The target was an SCP2 domain-containing protein.

Target sequence: MAQPKDFRVSVLFEILEGQLKQSGKPFVDKVKGTFCFKIKKDGKMGVWVVDMKNGSGSVKYDPKGKAEVTITIDDEDFIKLLTNELNPQQAFFQGKMKLAGNLGLAMRMKALESQLRPKL

Starting antibody Fv, numbered sequentially along each chain: VH: QVQLVQSGAEVAKPGTSVKLSCKASGYILTNANVQWVKQRPGQGLEWIGTISTVEGDTGYAQKFQGKATLTADKSSKTVYMHLSSLASEDSAVYYCARTELLLDILSSYWGQGTSVTVSS VL: DIVMTQSHLSMSTSLGDPVSITCKASQDVDDLLAWYQQKPGQSPRRLIYSASTRDIGVPDRFTGSGAGTDFTFTISSVQAEDLAVYYCQQEYSNIHTFGGGTKLEIK

Here is the predicted structure of the unmutated complex.
């Protein structure tokens, strides 16, 4: 069973969770959606559910998690997106990022991206 | 640029079924939703259901549960709608529409419509 | 299913005048609402998505506003080619419901 520590991005989700606990309400009010991140690394898949719809928001590692929007991407590629080494448009065209569910809500991922862009 | 081409007009007897197709041509994104819409003569638009071209997940309006079934063939870029147990109220024009997310733009493409006539 | 209500089945206006069409949702749909134009004999065309974002190529006389349950679509100066039926559609839920449509007539 894949564990959060198997993925480089787990630190970013921990940072996001902390930011939501401190002052998540303004971001929840802007996003109003739930997001399921399926992260691939070394044949394993980690699943984080980011709730930006209820309360002040939450982040949960949940291998059976579901959400209104599902994002599937490799661990390394997700890091590259956050460090601007990979262009989001090219990631879609190259099939590196799969996106399913409510595409109108998916457009709000830019607000989540800014919360996941710590100093790297 | 995406173009959606729908199959030709159908004339069918009550109690039978038809299978309509919606084929995408041009450069398409792999991450898309295709929805189907019904319009009876002189009446408004009715949303039938949607299918994800990535995961194949479907959703249907309550009125069309058991009436419509959506499937996708990724290799041919074609989505199908099967209408069962045809009755006079199923006589309508049926549209397919494809939604793709490209950066911050939510693209919308519509097929030309397929006329279904149910007559004895 | 979320019910979308357009209170006016038709509206009549003069060329050059503004017109506003309303749409009310049975529950909060945030700003996940689109406006469609359907000219006689044609497929629907989306003009506005996310309540206020114009699609590429849509003239700036077409605007949308609102959030939550109350939405307005406005044509600032009606032109002859705007003769159509206008529909709202919510995309908040997994079931994307249309309003009943409002027919715009030019007198």
């Amino acid at each position: 069973m894949a564990q959060p520590k198997d993925f480089r991005v787990s630190v970013l989700f921990e940072i996001l969770e902390g930011q939501l606990k401190q002052s998540g309400k303004p971001f929840v009010d802007k996003v109003k959606g739930t997001f399921c991140f399926k992260i691939k690394k070394d044949g394993k898949m980690g699943v984080w559910v980011v709730d930006m719809k209820n309360g002040s928001g939450s982040v949960k590692y949940d291998p059976k998690g579901k959400a209104e929007v599902t994002i599937t991407i490799d661990d390394e590629d997700f890091i590259k997106l956050l460090t601007n080494e990979l262009n989001p448009q090219q990631a879609f065209f190259q099939g590196k990022m799969k996106l399913a569910g409510n595409l109108g809500l998916a457009m709000r991922m830019k607000a989540l991206e800014s919360q996941l862009r710590p100093k790297l | 640029q995406v173009q959606l081409v729908q199959s030709g007009a159908e004339v069918a007897k009550p109690g039978t079924s038809v299978k309509l197709s919606c084929k995408a041509s041009g450069y398409i994104l792999t991450n898309a939703n295709v929805q189907w819409v019904k319009q009876r003569p002189g009446q408004g638009l009715e949303w039938i259901g949607t299918i994800s071209t990535v995961e194949g997940d479907t959703g249907y309006a309550q009125k069309f549960q058991g009436k419509a079934t959506l499937t996708a063939d990724k290799s041919s870029k074609t989505v199908y709608m099967h209408l069962s147990s045809l009755a006079s109220e199923d006589s309508a024009v049926y549209y397919c529409a494809r939604t793709e997310l490209l950066l911050d733009i939510l693209s919308s493409y519509w097929g030309q419509g397929t006329s279904v006539t149910v007559s004895s | 299913d979320i019910v979308m209500t357009q209170s006016h089945l038709s509206m009549s206006t003069s060329l050059g005048d503004p017109v506003s069409i309303t749409c009310k949702a049975s529950q909060d749909v945030d700003d996940l609402l689109a406006w469609y134009q359907q000219k006689p004999g044609q497929s629907p065309r989306r003009l506005i998505y996310s309540a206020s974002t114009r699609d590429i190529g849509v003239p700036d006389r077409f605007t949308g506003s609102g959030a939550g349950t109350d939405f307005t679509f406005t044509i600032s100066s009606v032109q002859a080619e705007d003769l159509a039926v206008y529909y709202c559609q919510q995309e908040y839920s997994n079931i994307h419901t249309f309003g009943g449509g409002t027919k715009l007539e030019i007198k």

Every structure and every effect on binding described here was computed, not measured.

The first variant carried light D30Y, replacing a CDR-L1 aspartate that formed salt bridges with target K32 and R108. When D30Y was introduced, the predicted complex was weaker, and the starting design remained the incumbent. The variant could not be positioned reliably, but losing a negative charge beside two basic residues was the likely cost.

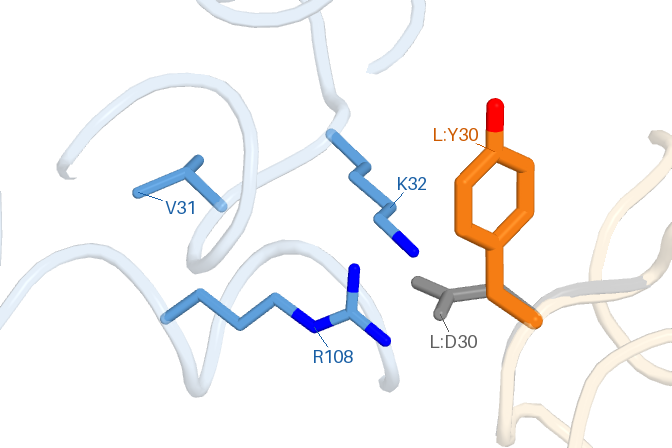
Light D30Y, overlaid on the earlier design's pose near target V31, K32 and R108, with the old side chain gray, the new one orange and target residues blue. In every panel, a dashed line is a polar contact in that particular model; the discussion ignores those that don't recur across predictions.

Heavy N31T changed a CDR-H1 asparagine that lay against target K98 and L99 and hydrogen-bonded to the L99 backbone. With N31T, the binder was predicted to rank below the incumbent. Its binding geometry was uncertain; the shorter, branched threonine may have been unable to reach that backbone.

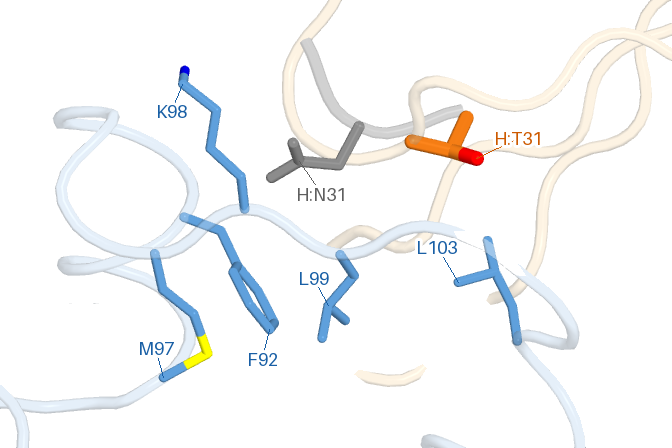
Heavy N31T with target F92, M97, K98, L99 and L103.

Light L32S replaced a CDR-L1 leucine resting on target G104 and L105. With L32S in place, the modelled binder appeared to underperform the incumbent. No dependable arrangement emerged, though a small polar serine would plausibly have left this helical patch uncovered.

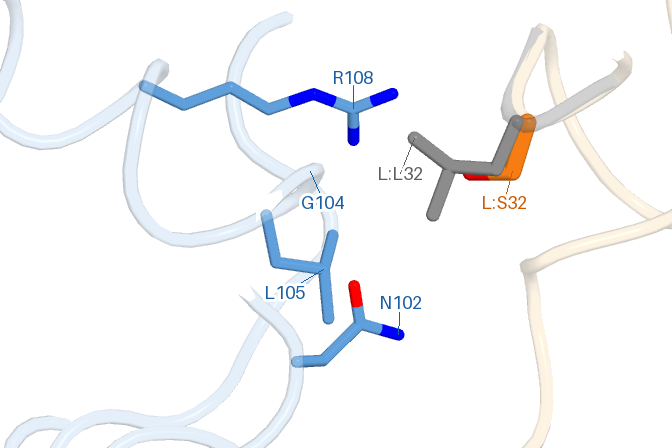
Light L32S, overlaid on the earlier design's pose, with target N102, G104, L105 and R108.

Heavy L101N altered a CDR-H3 leucine nestled against target L103, A106 and M107. The computed verdict on this variant was an impaired binder. Its contacts could not be assigned with confidence, but an amide probably suited that nonpolar surface poorly, despite its similar size.

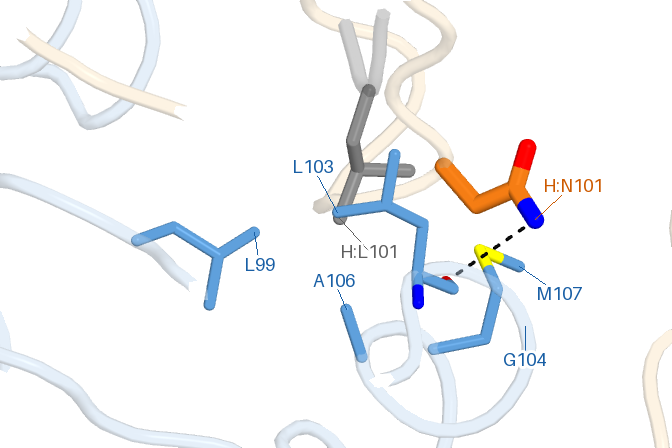
Heavy L101N with target L99, L103, G104, A106 and M107.

Heavy L29S replaced a CDR-H1 leucine that had no consistent contact with the target. The variant was predicted to gain affinity and became the incumbent. Heavy S29 and N31 now both met target F92, heavy V54 reached target A100, and heavy D104 formed a salt bridge with target K110. Gains across all three heavy loops suggested that the smaller residue let the binder settle differently.

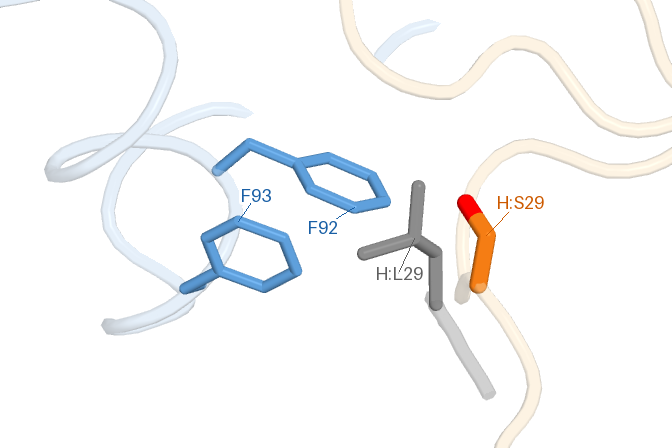
Heavy L29S with target F92 and F93.

On that background, heavy I105T changed a CDR-H3 isoleucine with no persistent target partner. Where I105T was made, computed affinity climbed, and the replacement was carried forward. The threonine only grazed target M107, while neighbouring heavy L106 gained packing against it. The benefit may have been indirect, with a smaller, more polar side chain letting the loop adjust.

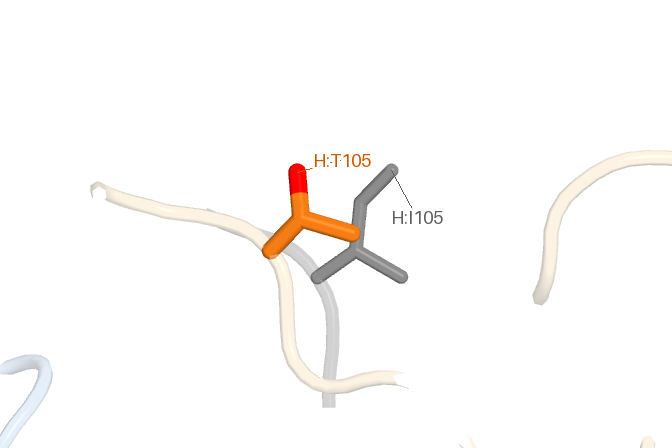
Heavy I105T, with no target residue near enough to be drawn.

Heavy T30P replaced a CDR-H1 threonine that made no regular contact with the target. When T30P was introduced, the predicted complex was about as tight as before, and the incumbent stayed. The proline brushed target F92, and heavy L101 lost its contact with target A106. This peripheral position seemed to tolerate a stiffer backbone without profiting from it.

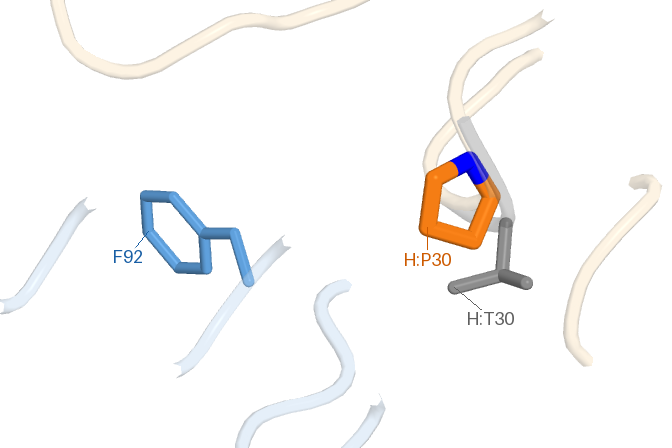
Heavy T30P with target F92.

Heavy S52D changed a CDR-H2 serine in faint contact with target A100. With S52D, the binder was expected to rank below the incumbent. The aspartate skimmed target A100 and G101. Heavy L103 picked up target F93, but heavy Y27 lost it, and heavy L101 lost target A106. A charge with no partner beside these uncharged residues may have unsettled the fit.

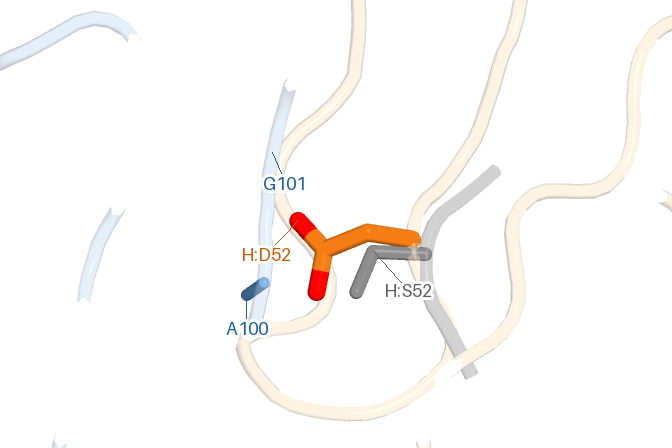
Heavy S52D with target A100 and G101.

Heavy N33Y replaced a CDR-H1 asparagine that hydrogen-bonded to the backbone of target G101 and leaned on target L103. With N33Y in place, the modelled binder appeared to fall far short of the incumbent. No trustworthy pose was obtained. The bulky ring probably both broke the hydrogen bond and crowded a closely fitted site.

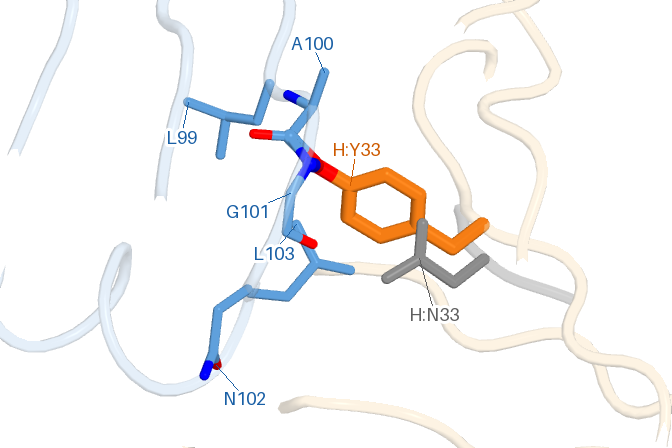
Heavy N33Y with target L99, A100, G101, N102 and L103.

Heavy Y27N removed a CDR-H1 ring that lay against target F93. The predicted verdict was a roughly equivalent binder, and the tyrosine was retained. The asparagine made no lasting target contact, which suggested that the aromatic pairing had contributed little.

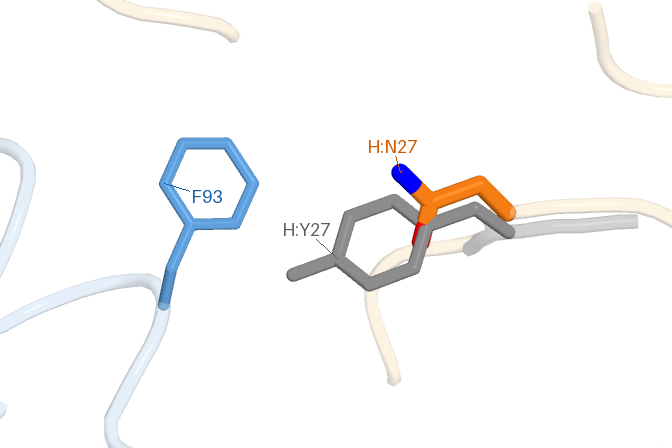
Heavy Y27N with target F93.

Heavy L103P changed a CDR-H3 leucine that sat against target P88 and Q89. The variant was predicted to gain a great deal of affinity and became the incumbent. The proline kept both contacts and added target F92. Heavy L101 also reached F92, while heavy N31 left it and gained a hydrogen bond to the backbone of target M97. Heavy L101 lost target A106, and light Y49 lost target M107. Proline restricts the backbone, and may have held the loop in a shape that fitted this helix.

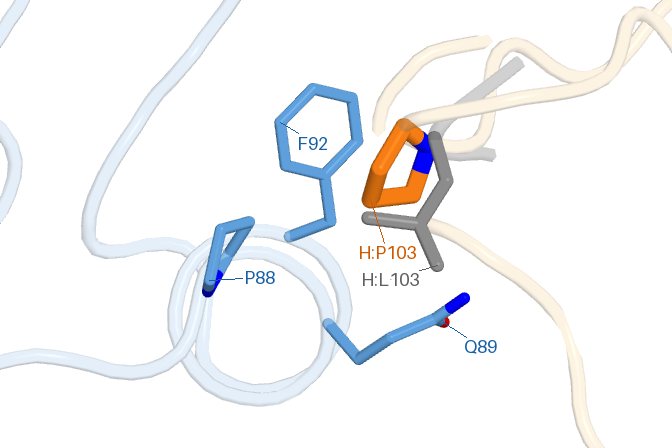
Heavy L103P with target P88, Q89 and F92.

Heavy L102S replaced the adjacent CDR-H3 leucine, which by then rested on target F93. Where L102S was made, predicted affinity was about preserved, and the incumbent stood. The serine touched target Q89, F92 and M107 only lightly, so packing against F93 again seemed dispensable.

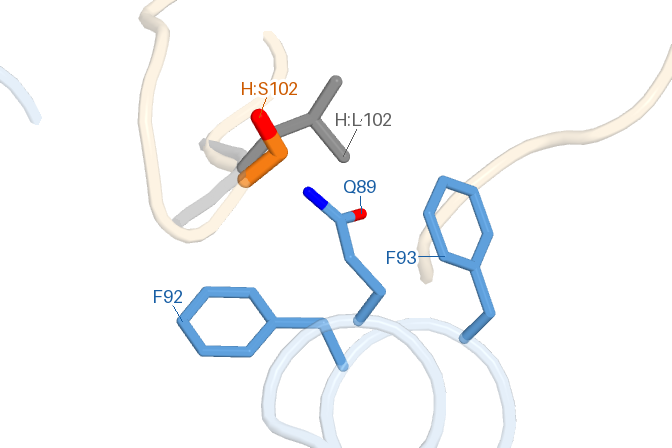
Heavy L102S with target Q89, F92 and F93.

Heavy S52D was tried again, now alongside heavy P103, with the serine still just reaching target A100. When S52D was introduced here, the predicted complex was far weaker than the incumbent's. The aspartate pressed against target A100, while heavy P103 lost target P88 and heavy D104 lost its salt bridge with target K110. Accommodating the larger, charged side chain probably shifted CDR-H3 away from its partners.

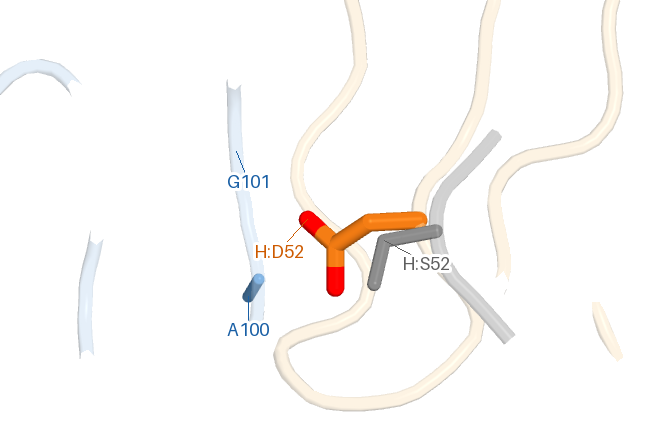
Heavy S52D with target A100 and G101.

Heavy T30P was also repeated, with the threonine now grazing target F92 and G95. With T30P, the binder was predicted to rank alongside the incumbent, and the replacement was not kept. The proline made the same marginal contacts, consistent with a position that mattered little.

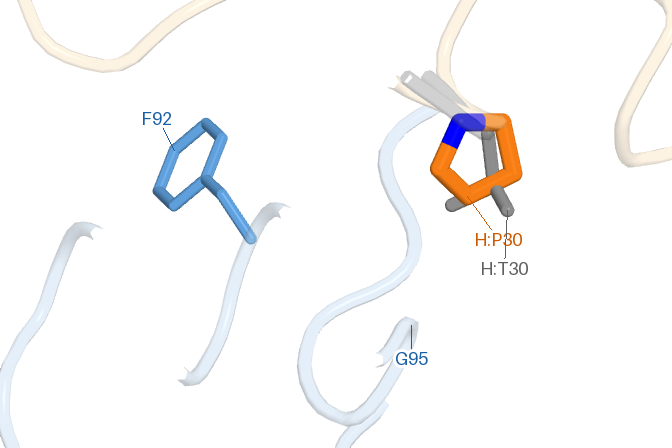
Heavy T30P with target F92 and G95.

The best design overall was heavy L29S+I105T+L103P. It was predicted to bind far better than the starting Fv, through a confidently modelled interface.

Final sequence: VH: QVQLVQSGAEVAKPGTSVKLSCKASGYISTNANVQWVKQRPGQGLEWIGTISTVEGDTGYAQKFQGKATLTADKSSKTVYMHLSSLASEDSAVYYCARTELLPDTLSSYWGQGTSVTVSS VL: DIVMTQSHLSMSTSLGDPVSITCKASQDVDDLLAWYQQKPGQSPRRLIYSASTRDIGVPDRFTGSGAGTDFTFTISSVQAEDLAVYYCQQEYSNIHTFGGGTKLEIK

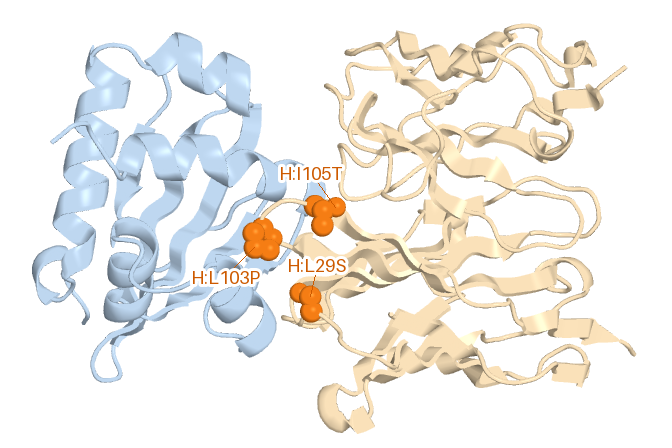
The whole final complex, with the target pale blue, the binder pale orange and the side chains of heavy L29S+I105T+L103P as orange spheres.

The predictions favored a binder that covered the target's helices with nonpolar side chains: leucine at heavy 101 against target F92, L103 and M107, proline at heavy 103 against target P88, Q89 and F92, and leucine at light 32 against target G104 and L105. They also favored asparagines at heavy 31 and 33, bonded to the target backbone at M97, L99 and G101, and an acid at light 30 facing target K32 and R108. Light D31 and heavy D104 supplied further salt bridges, and heavy L106 further packing, although none of these was varied.

Smaller polar residues fared better than the original hydrophobic ones at heavy 29 and 105, while heavy 27, 30 and 102 tolerated the replacements tried. The predictions argued against tyrosine at light 30, threonine at heavy 31, and polar replacements for the leucines at light 32 and heavy 101, and most strongly against a bulky ring at heavy 33 or an aspartate at heavy 52.